Student: A lone phenylalanine stands out at this site, on a loop just before a lysine-rich helix. The target is an acyl-CoA-binding protein from Dothideomycetes, and the binder is a nanobody, numbered sequentially along its chain.

Target: MTTSFQKAATDVKNLNSQPSNDELLELYGLYKIANGENIENADKPGMFDLKGKAKYNQWQKFVSEGVTKADAEKKYVELVGSLKQKYGFKG

Starting binder: QVQLQESGGGLVQAGSSLRLACAATGSIFENYEFGWYRQAPGKQRGMVAIILDDGTAAYADSVKGRFTISRDNAKNTVYLQMNSLKPEDTATYYCHADLMYDDILKREKSDYWGQGTQVTVSS

Computed backbone of the complex, before any changes:
């Protein structure tokens, strides 16, 4: 886990406005991979946990696209940078 | 912050239909999951139906095939179409709004409840 990634994960908490649900799901999927989590070991969401299914599906999508840990760290930092510009940042 | 106001409840005979509406005021309506929950006297509040921002829905088994949840983002309104009503559907129906994915930002969960509307189904 790089210093830039750690900073981005802290900064994203301080956006002035709520990102879109799609942007939040992208942050989630990238974060899981950048953090070294293995989707094969993850609990699958329950039948009525529709938001959990959406989160799991986004993570799975990035895994199936071959996003590596290093790629995810870079993409996460880039996404947070763009969100700071788009939504404002208190920092 | 979201304010929720239910309407459309009433007294109907078994086999009838009713359409509940939940008017939401506040910003970012499209970022919310909505749901209808119901509570009969002496019972715990239970999920009836939920709907995500993209229209994906889930239903309790007891209402599947009879009830339909929908949302109209242009009107900031969520609906519950209730067909083939049974006496067992008698309850206070509550609208619920839950800000989706705020846990991804490690923020406190933000959810809101309406005051409820009574549905009474007589045989």

How do they meet?

Tutor: That residue, target Phe48, and nearby Leu50 meet the binder's framework and CDR2. CDR3 spreads across target Val12, Gln18, Leu24 and Tyr28 and pairs acidic side chains with target Lys51 and Lys55. Every structure and change in binding here is a computed prediction, unconfirmed by measurement.

Student: Call the best design so far the template. Do the binder mutations Glu33Thr and Asp102Asn make the predicted binding tighter or looser?

Tutor: Looser. Glu33 in CDR1 forms a salt bridge with target Lys51, which threonine only grazes. Position 102 in CDR3 brushes target Gln18 either way. The lost charge pair may matter, but two mutations share this result.

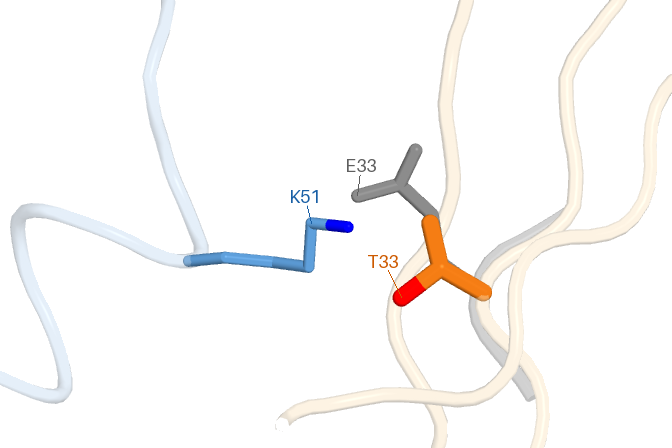
Glu33Thr beside target Lys51, with the old side chain gray, the new one orange and target residues blue. Each close-up shows one of several predicted models, with close polar atoms joined by dashes; a bond that most other predictions lack is treated as absent in the text.

Student: Do Asn31Gln and Leu52Tyr improve the modelled fit?

Tutor: No, predicted binding is far worse, with no reliable pose. In the template, Asn31 in CDR1 hydrogen-bonds to the backbone of target Pro19, and Leu52 in CDR2 rests on target Leu50. Both replacements are larger, so crowding is one possibility.

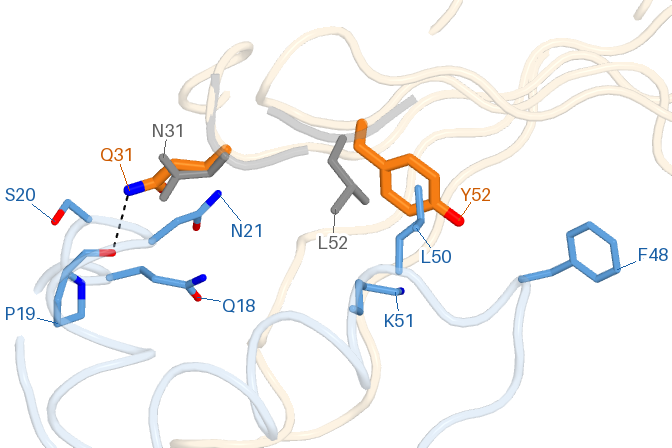
Asn31Gln and Leu52Tyr near target Pro19, Asn21 and Leu50.

Student: I can only afford designs expected to bind better. Does Leu105Ile with Glu108Pro qualify?

Tutor: It does; predicted binding rises, and this becomes the template. Isoleucine covers target Val12 and Leu24 just as leucine does, position 108 has no lasting contact, and binder Asn31 loses its hydrogen bond. Contacts don't explain the gain, though proline might stiffen CDR3 helpfully.

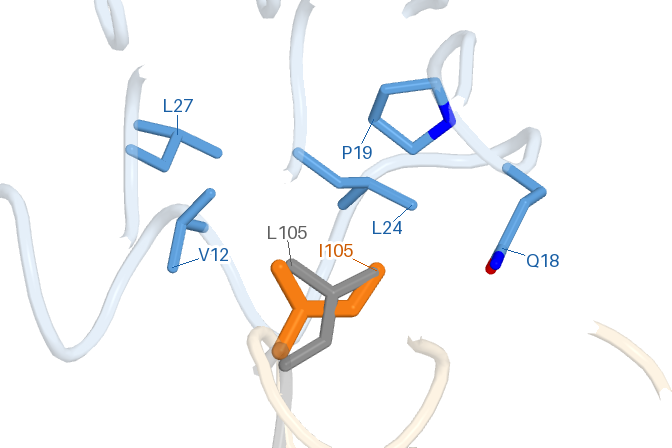
Leu105Ile beside target Val12 and Leu24.

Student: I claim Ile28Thr with Asp102Asn beats the template. Do you agree?

Tutor: I disagree; it is predicted to bind worse. Binder position 28 in CDR1 stays clear of the target, and Asn102 still only skims target Gln18. Elsewhere, binder Ile50 and Ala58 slip off target Leu50, and binder Met100 loses a backbone hydrogen bond to Gln18, so the cost may be indirect.

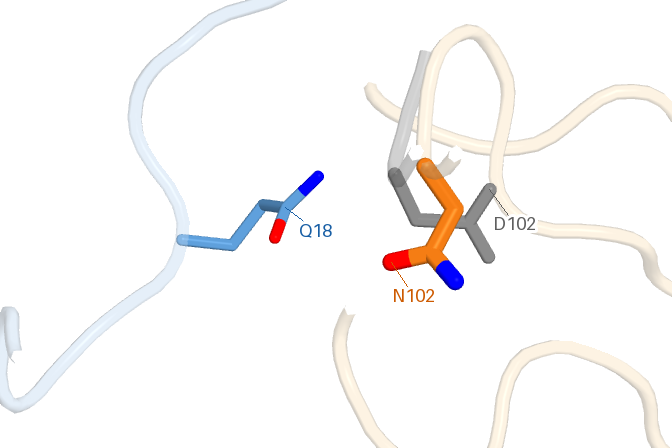
Asp102Asn beside target Gln18.

Student: Do Glu33Asp and Tyr101Ile do anything to binding?

Tutor: Yes, they weaken it greatly in the prediction, leaving no dependable pose. Tyr101 in CDR3 normally lies against target Asn21, Leu24, Leu25, Lys51 and Lys55, a spread that isoleucine probably cannot cover. Aspartate also has less reach toward Lys51 than Glu33 does.

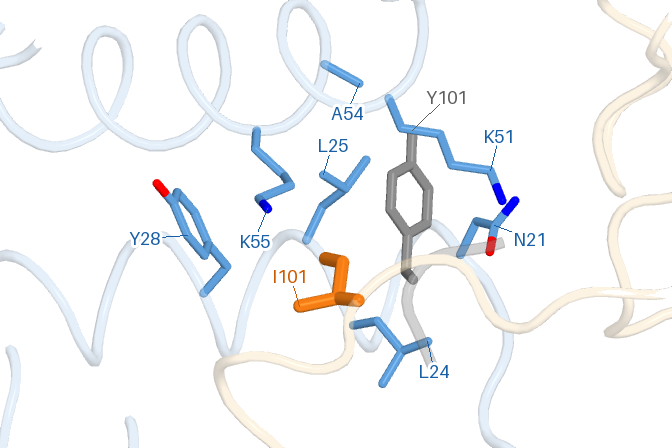
Tyr101Ile among target Asn21, Leu24, Leu25, Lys51 and Lys55.

Student: Is the design with Met100Asp and Arg107Thr tighter or looser?

Tutor: Far looser by prediction, and its placement is uncertain. Met100 packs against target Asn21 and Lys51, while Arg107 hydrogen-bonds to the backbone of target Leu15. Two long CDR3 side chains become short ones, which could cost both contacts.

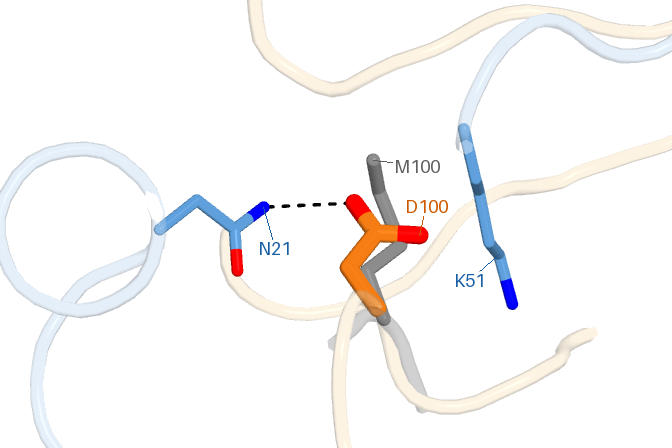
Met100Asp beside target Asn21 and Lys51.

Student: Do Glu33Pro and Arg107Ala make the surfaces match better?

Tutor: No, computed binding is much worse, without a convincing pose. Proline cannot pair with target Lys51 and may distort the binder's backbone. Alanine has nothing to replace arginine's hydrogen bond to target Leu15.

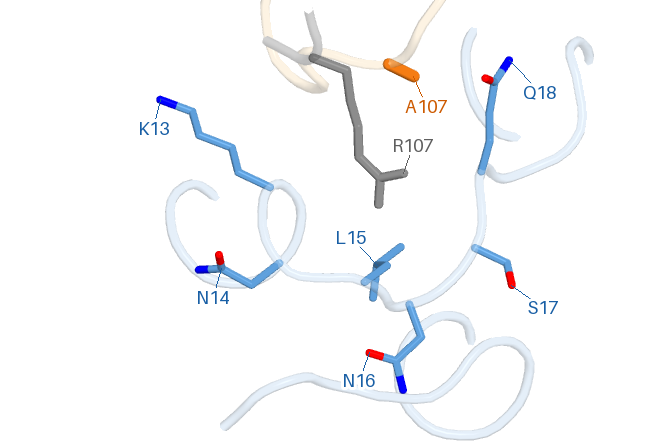
Arg107Ala near target Lys13, Leu15 and Gln18.

Student: Would Glu33Ala with Asp102Asn earn a place in my budget?

Tutor: It would; predicted binding goes up, and we have a new template. Ala33 gives up the salt bridge to target Lys51, but Asn102 now hydrogen-bonds to target Gln18. Binder Arg107 also bonds to Gln18 and binder Asn31 regains target Pro19, although Met100 loses its backbone bond. The salt bridge therefore looks dispensable, and its loss alone cannot explain the threonine design. Asn102 also appears in two weaker designs, so the credit belongs to the pair.

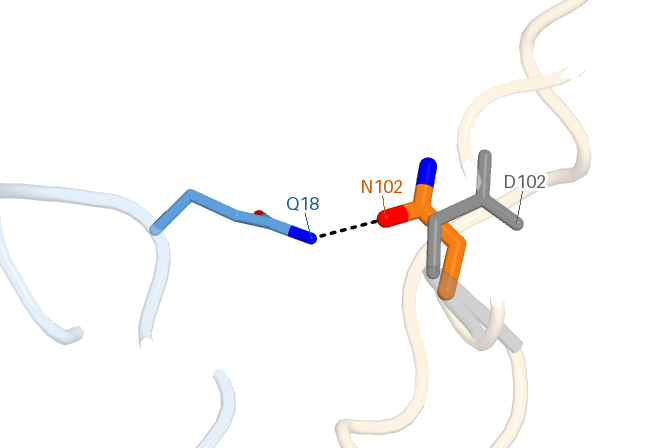
Asp102Asn next to target Gln18.

Student: Suppose I say Ile50Trp with Tyr101Phe is the better binder.

Tutor: I disagree; the prediction is worse. Trp50 in CDR2 keeps target Leu50 and adds Lys51, and Phe101 touches the same five residues as tyrosine. However, binder Asn102 and Arg107 both lose their hydrogen bonds to target Gln18. The bulkier indole or the missing hydroxyl may shift the fit.

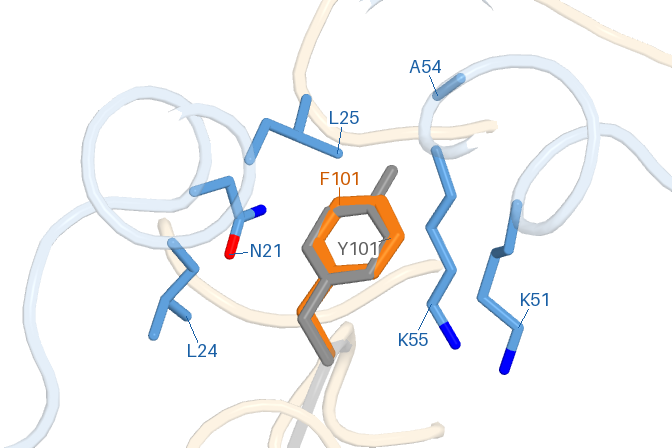
Tyr101Phe among target Asn21, Leu24, Leu25, Lys51 and Lys55.

Student: Do Asn31Ile and Asp53Ser have any effect?

Tutor: Yes, predicted binding weakens sharply. Ile31 leans on target Gln18 but loses the hydrogen bond to target Pro19. Ser53 in CDR2 still bonds to target Asn21, without aspartate's packing. Binder Ile50 and Ala58 also leave target Leu50, suggesting that this whole side sits less snugly.

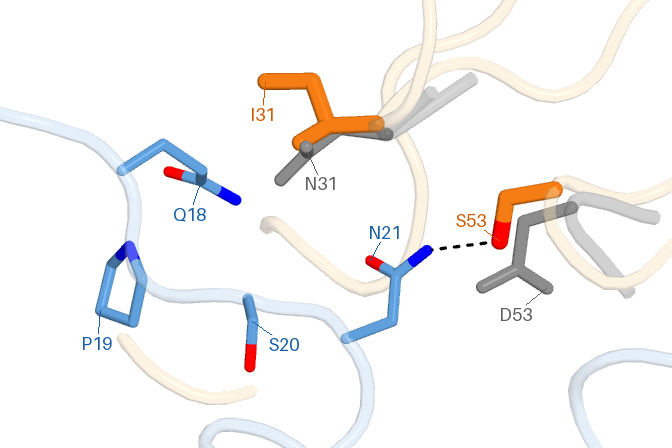
Asn31Ile and Asp53Ser near target Gln18, Pro19 and Asn21.

Student: With Tyr101Phe and Ile105Glu, is binding tighter or looser?

Tutor: Looser, the model predicts. Phe101 again keeps the ring's contacts. Glu105 retains target Val12 and Leu24 and adds Gln18, but puts a charge against nonpolar side chains, which may be costly. Binder Asn102 and Arg107 again lose their bonds to Gln18, and new bonds from CDR1 to target Asn21 evidently don't compensate.

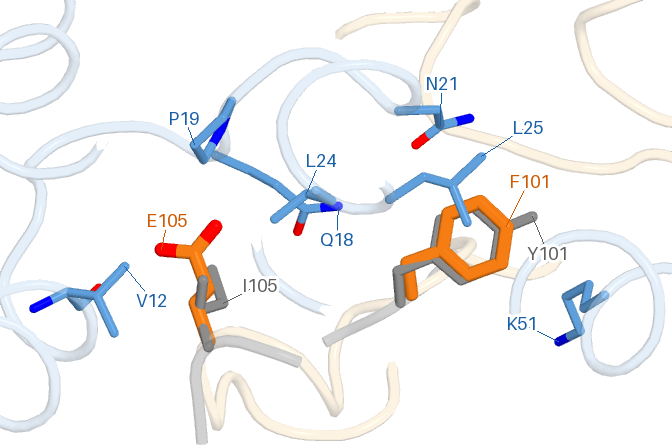
Tyr101Phe and Ile105Glu near target Val12, Gln18, Leu24 and Lys51.

Student: Is the interface more complementary with Leu52Phe and Ile104Met?

Tutor: No, modelled binding worsens. Ile104 in CDR3 sits against target Leu24, Tyr28 and Lys55, whereas methionine keeps only Tyr28 and reaches toward target Leu27 and Tyr31. Phe52 adds target Lys51 to its Leu50 contact, while binder Ile50 and Ala58 lose Leu50. The longer side chains seem to rearrange the packing without improving it.

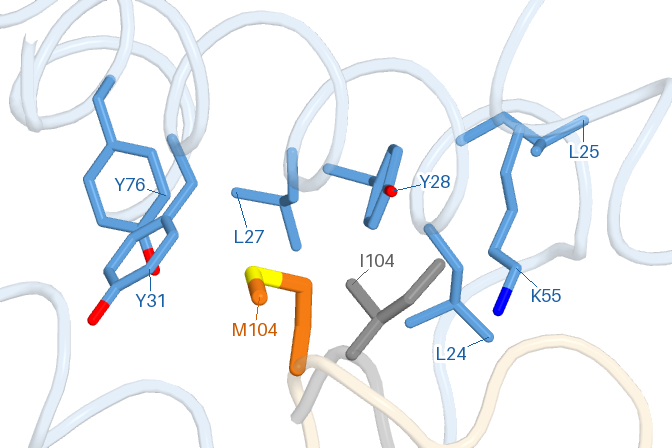
Ile104Met among target Leu24, Leu27, Tyr28, Tyr31 and Lys55.

Student: Does Tyr101Trp with Arg107Leu deserve funding as a predicted improvement?

Tutor: It doesn't; expected binding falls steeply, and no trustworthy pose emerges. Tryptophan may be too broad for tyrosine's place. Leucine cannot reproduce the hydrogen bonds this template's Arg107 makes to target Gln18 and the backbone of target Lys13 and Leu15.

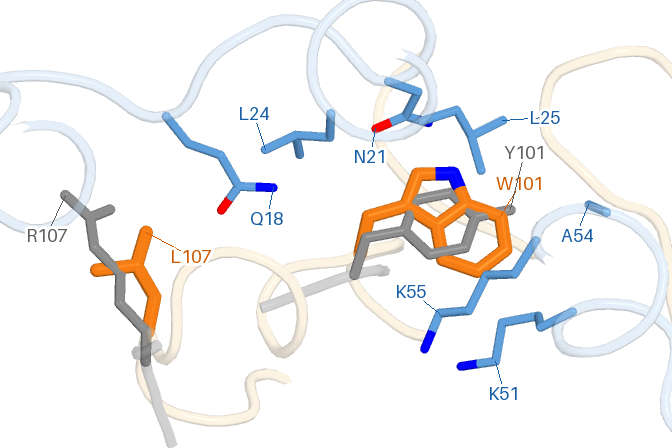
Tyr101Trp and Arg107Leu near target Gln18, Leu24 and Lys51.

Student: My next claim is that Asp103Phe with Ile105Phe binds better.

Tutor: I disagree; it is predicted to be far worse. Phe103 in CDR3 trades a salt bridge with target Lys55 for packing against Leu24, Tyr28 and Lys55. Phe105 leaves target Val12 and Leu24 for Ser17 and Gln18. Binder Thr56 and Ala58 also lose target Leu50, so the rings appear to displace more than their own loop.

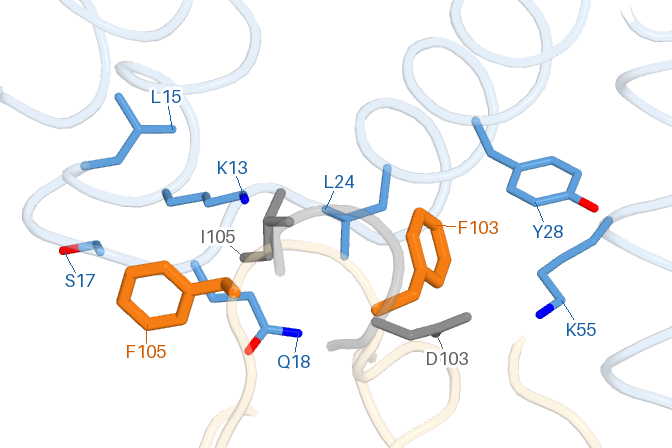
Asp103Phe and Ile105Phe near target Ser17, Gln18, Leu24, Tyr28 and Lys55.

Student: Do Leu52Ile and Ile105Ser change binding at all?

Tutor: Yes, they strengthen it in the prediction, and both enter the template. Ile52 stays on target Leu50. Ser105 gives up target Val12, keeps Leu24 and hydrogen-bonds to Gln18, as binder Asn102 loses its own bond there. The backbones of binder Glu30 and Met100 gain bonds to target Asn21 and Gln18 respectively, and binder Ala58 reaches target Phe48. A small hydroxyl plausibly suits this border between polar and nonpolar surface, though Ile52 may contribute too.

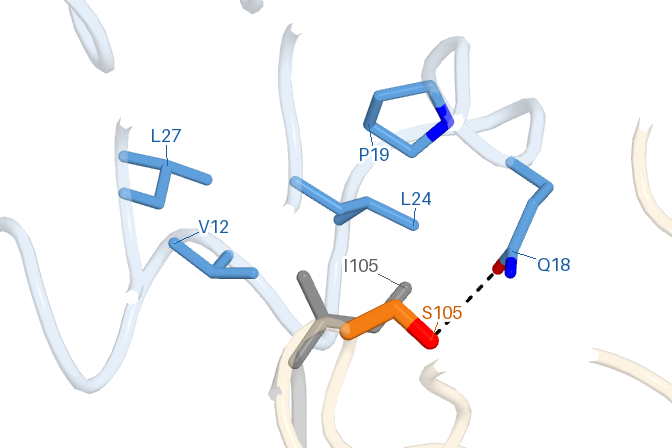
Ile105Ser near target Val12, Gln18 and Leu24.

Student: Do Asp53Glu and Lys106His give a tighter or a looser binder?

Tutor: A much looser one, as computed. Glu53 keeps its hold on target Asn21 and even avoids aspartate's close approach to the like-charged target Asp22. His106 in CDR3 still touches target Lys13 but loses lysine's hydrogen bond to the backbone of target Ala9. That may contribute, though the contacts hardly explain so large a drop.

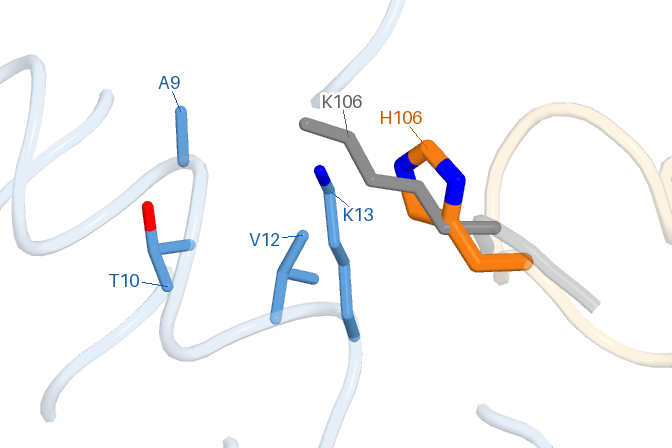
Lys106His near target Ala9 and Lys13.

Student: Do Tyr101Ile and Asp103Trp improve the fit?

Tutor: No, predicted binding is far worse, with no settled pose. The design removes both the ring that lies across target Leu24 and Leu25 and the acid that pairs with target Lys55. Either loss could unseat CDR3.

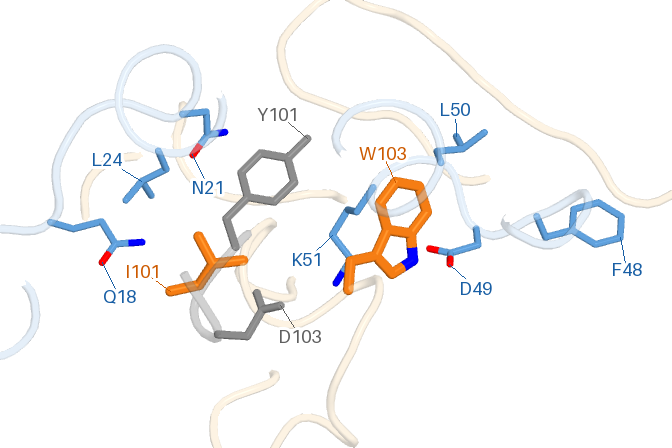
Tyr101Ile and Asp103Trp laid onto the template's pose, near target Asn21, Leu24 and Lys51.

Student: Does Ile52Lys with Tyr101Pro qualify for my budget?

Tutor: It doesn't; computed binding drops heavily, and the pose is unresolved. Lysine brings a positive charge to where Ile52 covers target Leu50, next to the positive Lys51. Proline removes the aromatic ring and constrains the CDR3 backbone. Both are plausible causes.

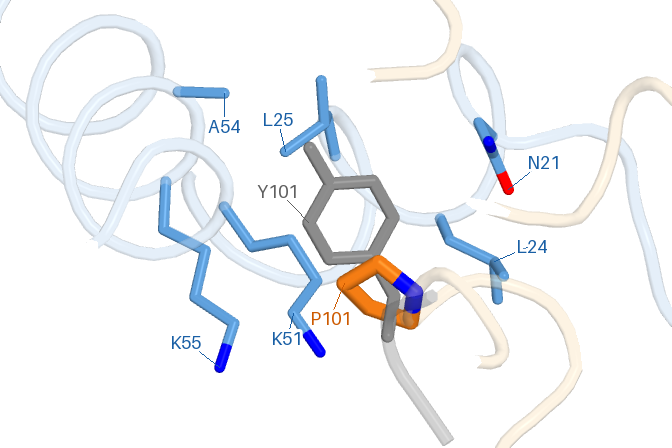
Tyr101Pro laid onto the template's pose, among target Asn21, Leu24, Leu25 and Lys55.

Student: I propose that Tyr101Gln with Arg107Ile outdoes the template. Agreed?

Tutor: No, it is predicted to bind much worse, again without a credible pose. Glutamine lacks tyrosine's broad face for packing on target Leu24 and Leu25, and isoleucine cannot make arginine's hydrogen bonds to target Leu15 and Gln18.

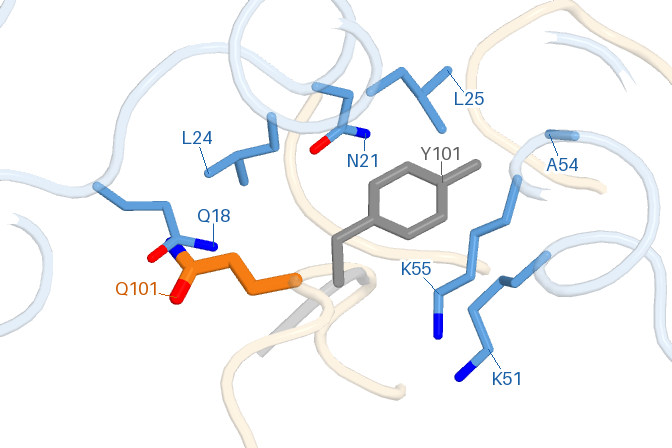
Tyr101Gln laid onto the template's pose, near target Asn21, Leu24, Leu25 and Lys51.

Student: Which design comes out best overall?

Tutor: The template carrying Glu33Ala, Leu52Ile, Asp102Asn, Leu105Ser and Glu108Pro. It is predicted to bind far better than the start, and its interface is modelled with confidence.

Final binder: QVQLQESGGGLVQAGSSLRLACAATGSIFENYAFGWYRQAPGKQRGMVAIIIDDGTAAYADSVKGRFTISRDNAKNTVYLQMNSLKPEDTATYYCHADLMYNDISKRPKSDYWGQGTQVTVSS

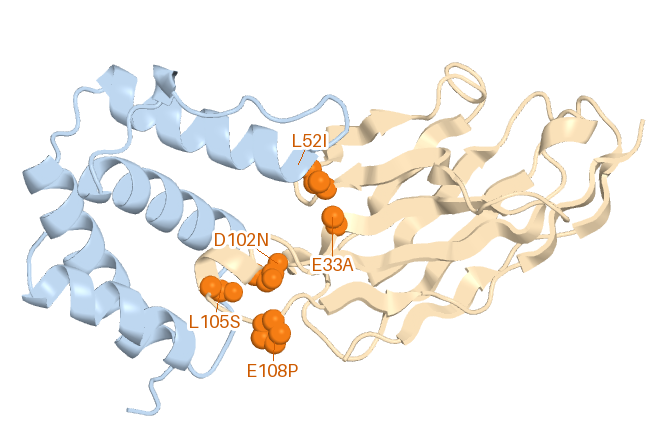
The whole final complex, with the target pale blue, the binder pale orange and side chains that differ from the start as orange spheres.

Student: So what does this target want from a binder?

Tutor: The predictions favor a CDR3 with Tyr101 across target Asn21, Leu24, Leu25, Lys51 and Lys55, Met100 beside it, and Ile104 against target Leu24 and Tyr28. Binder Asp98 and Asp103 supply the acids for target Lys51 and Lys55, so position 33 can be a small alanine. Long, basic Lys106 and Arg107 reach the target backbone at Ala9 and Leu15, while a small polar Ser105 joins Arg107 in bonding to target Gln18.

Outside CDR3, they favor modest nonpolar side chains, such as binder Met47, Ile50, Ile52 and Ala58, over target Phe48 and Leu50. Short polar Asn31 and Asp53 suit the target's Pro19 backbone and Asn21.

They disfavor replacing Tyr101 or Arg107, and adding aromatic bulk at binder positions 50, 52, 103 or 105. Since every design changes two residues at once, these are recurring patterns, and no single mutation's effect is isolated.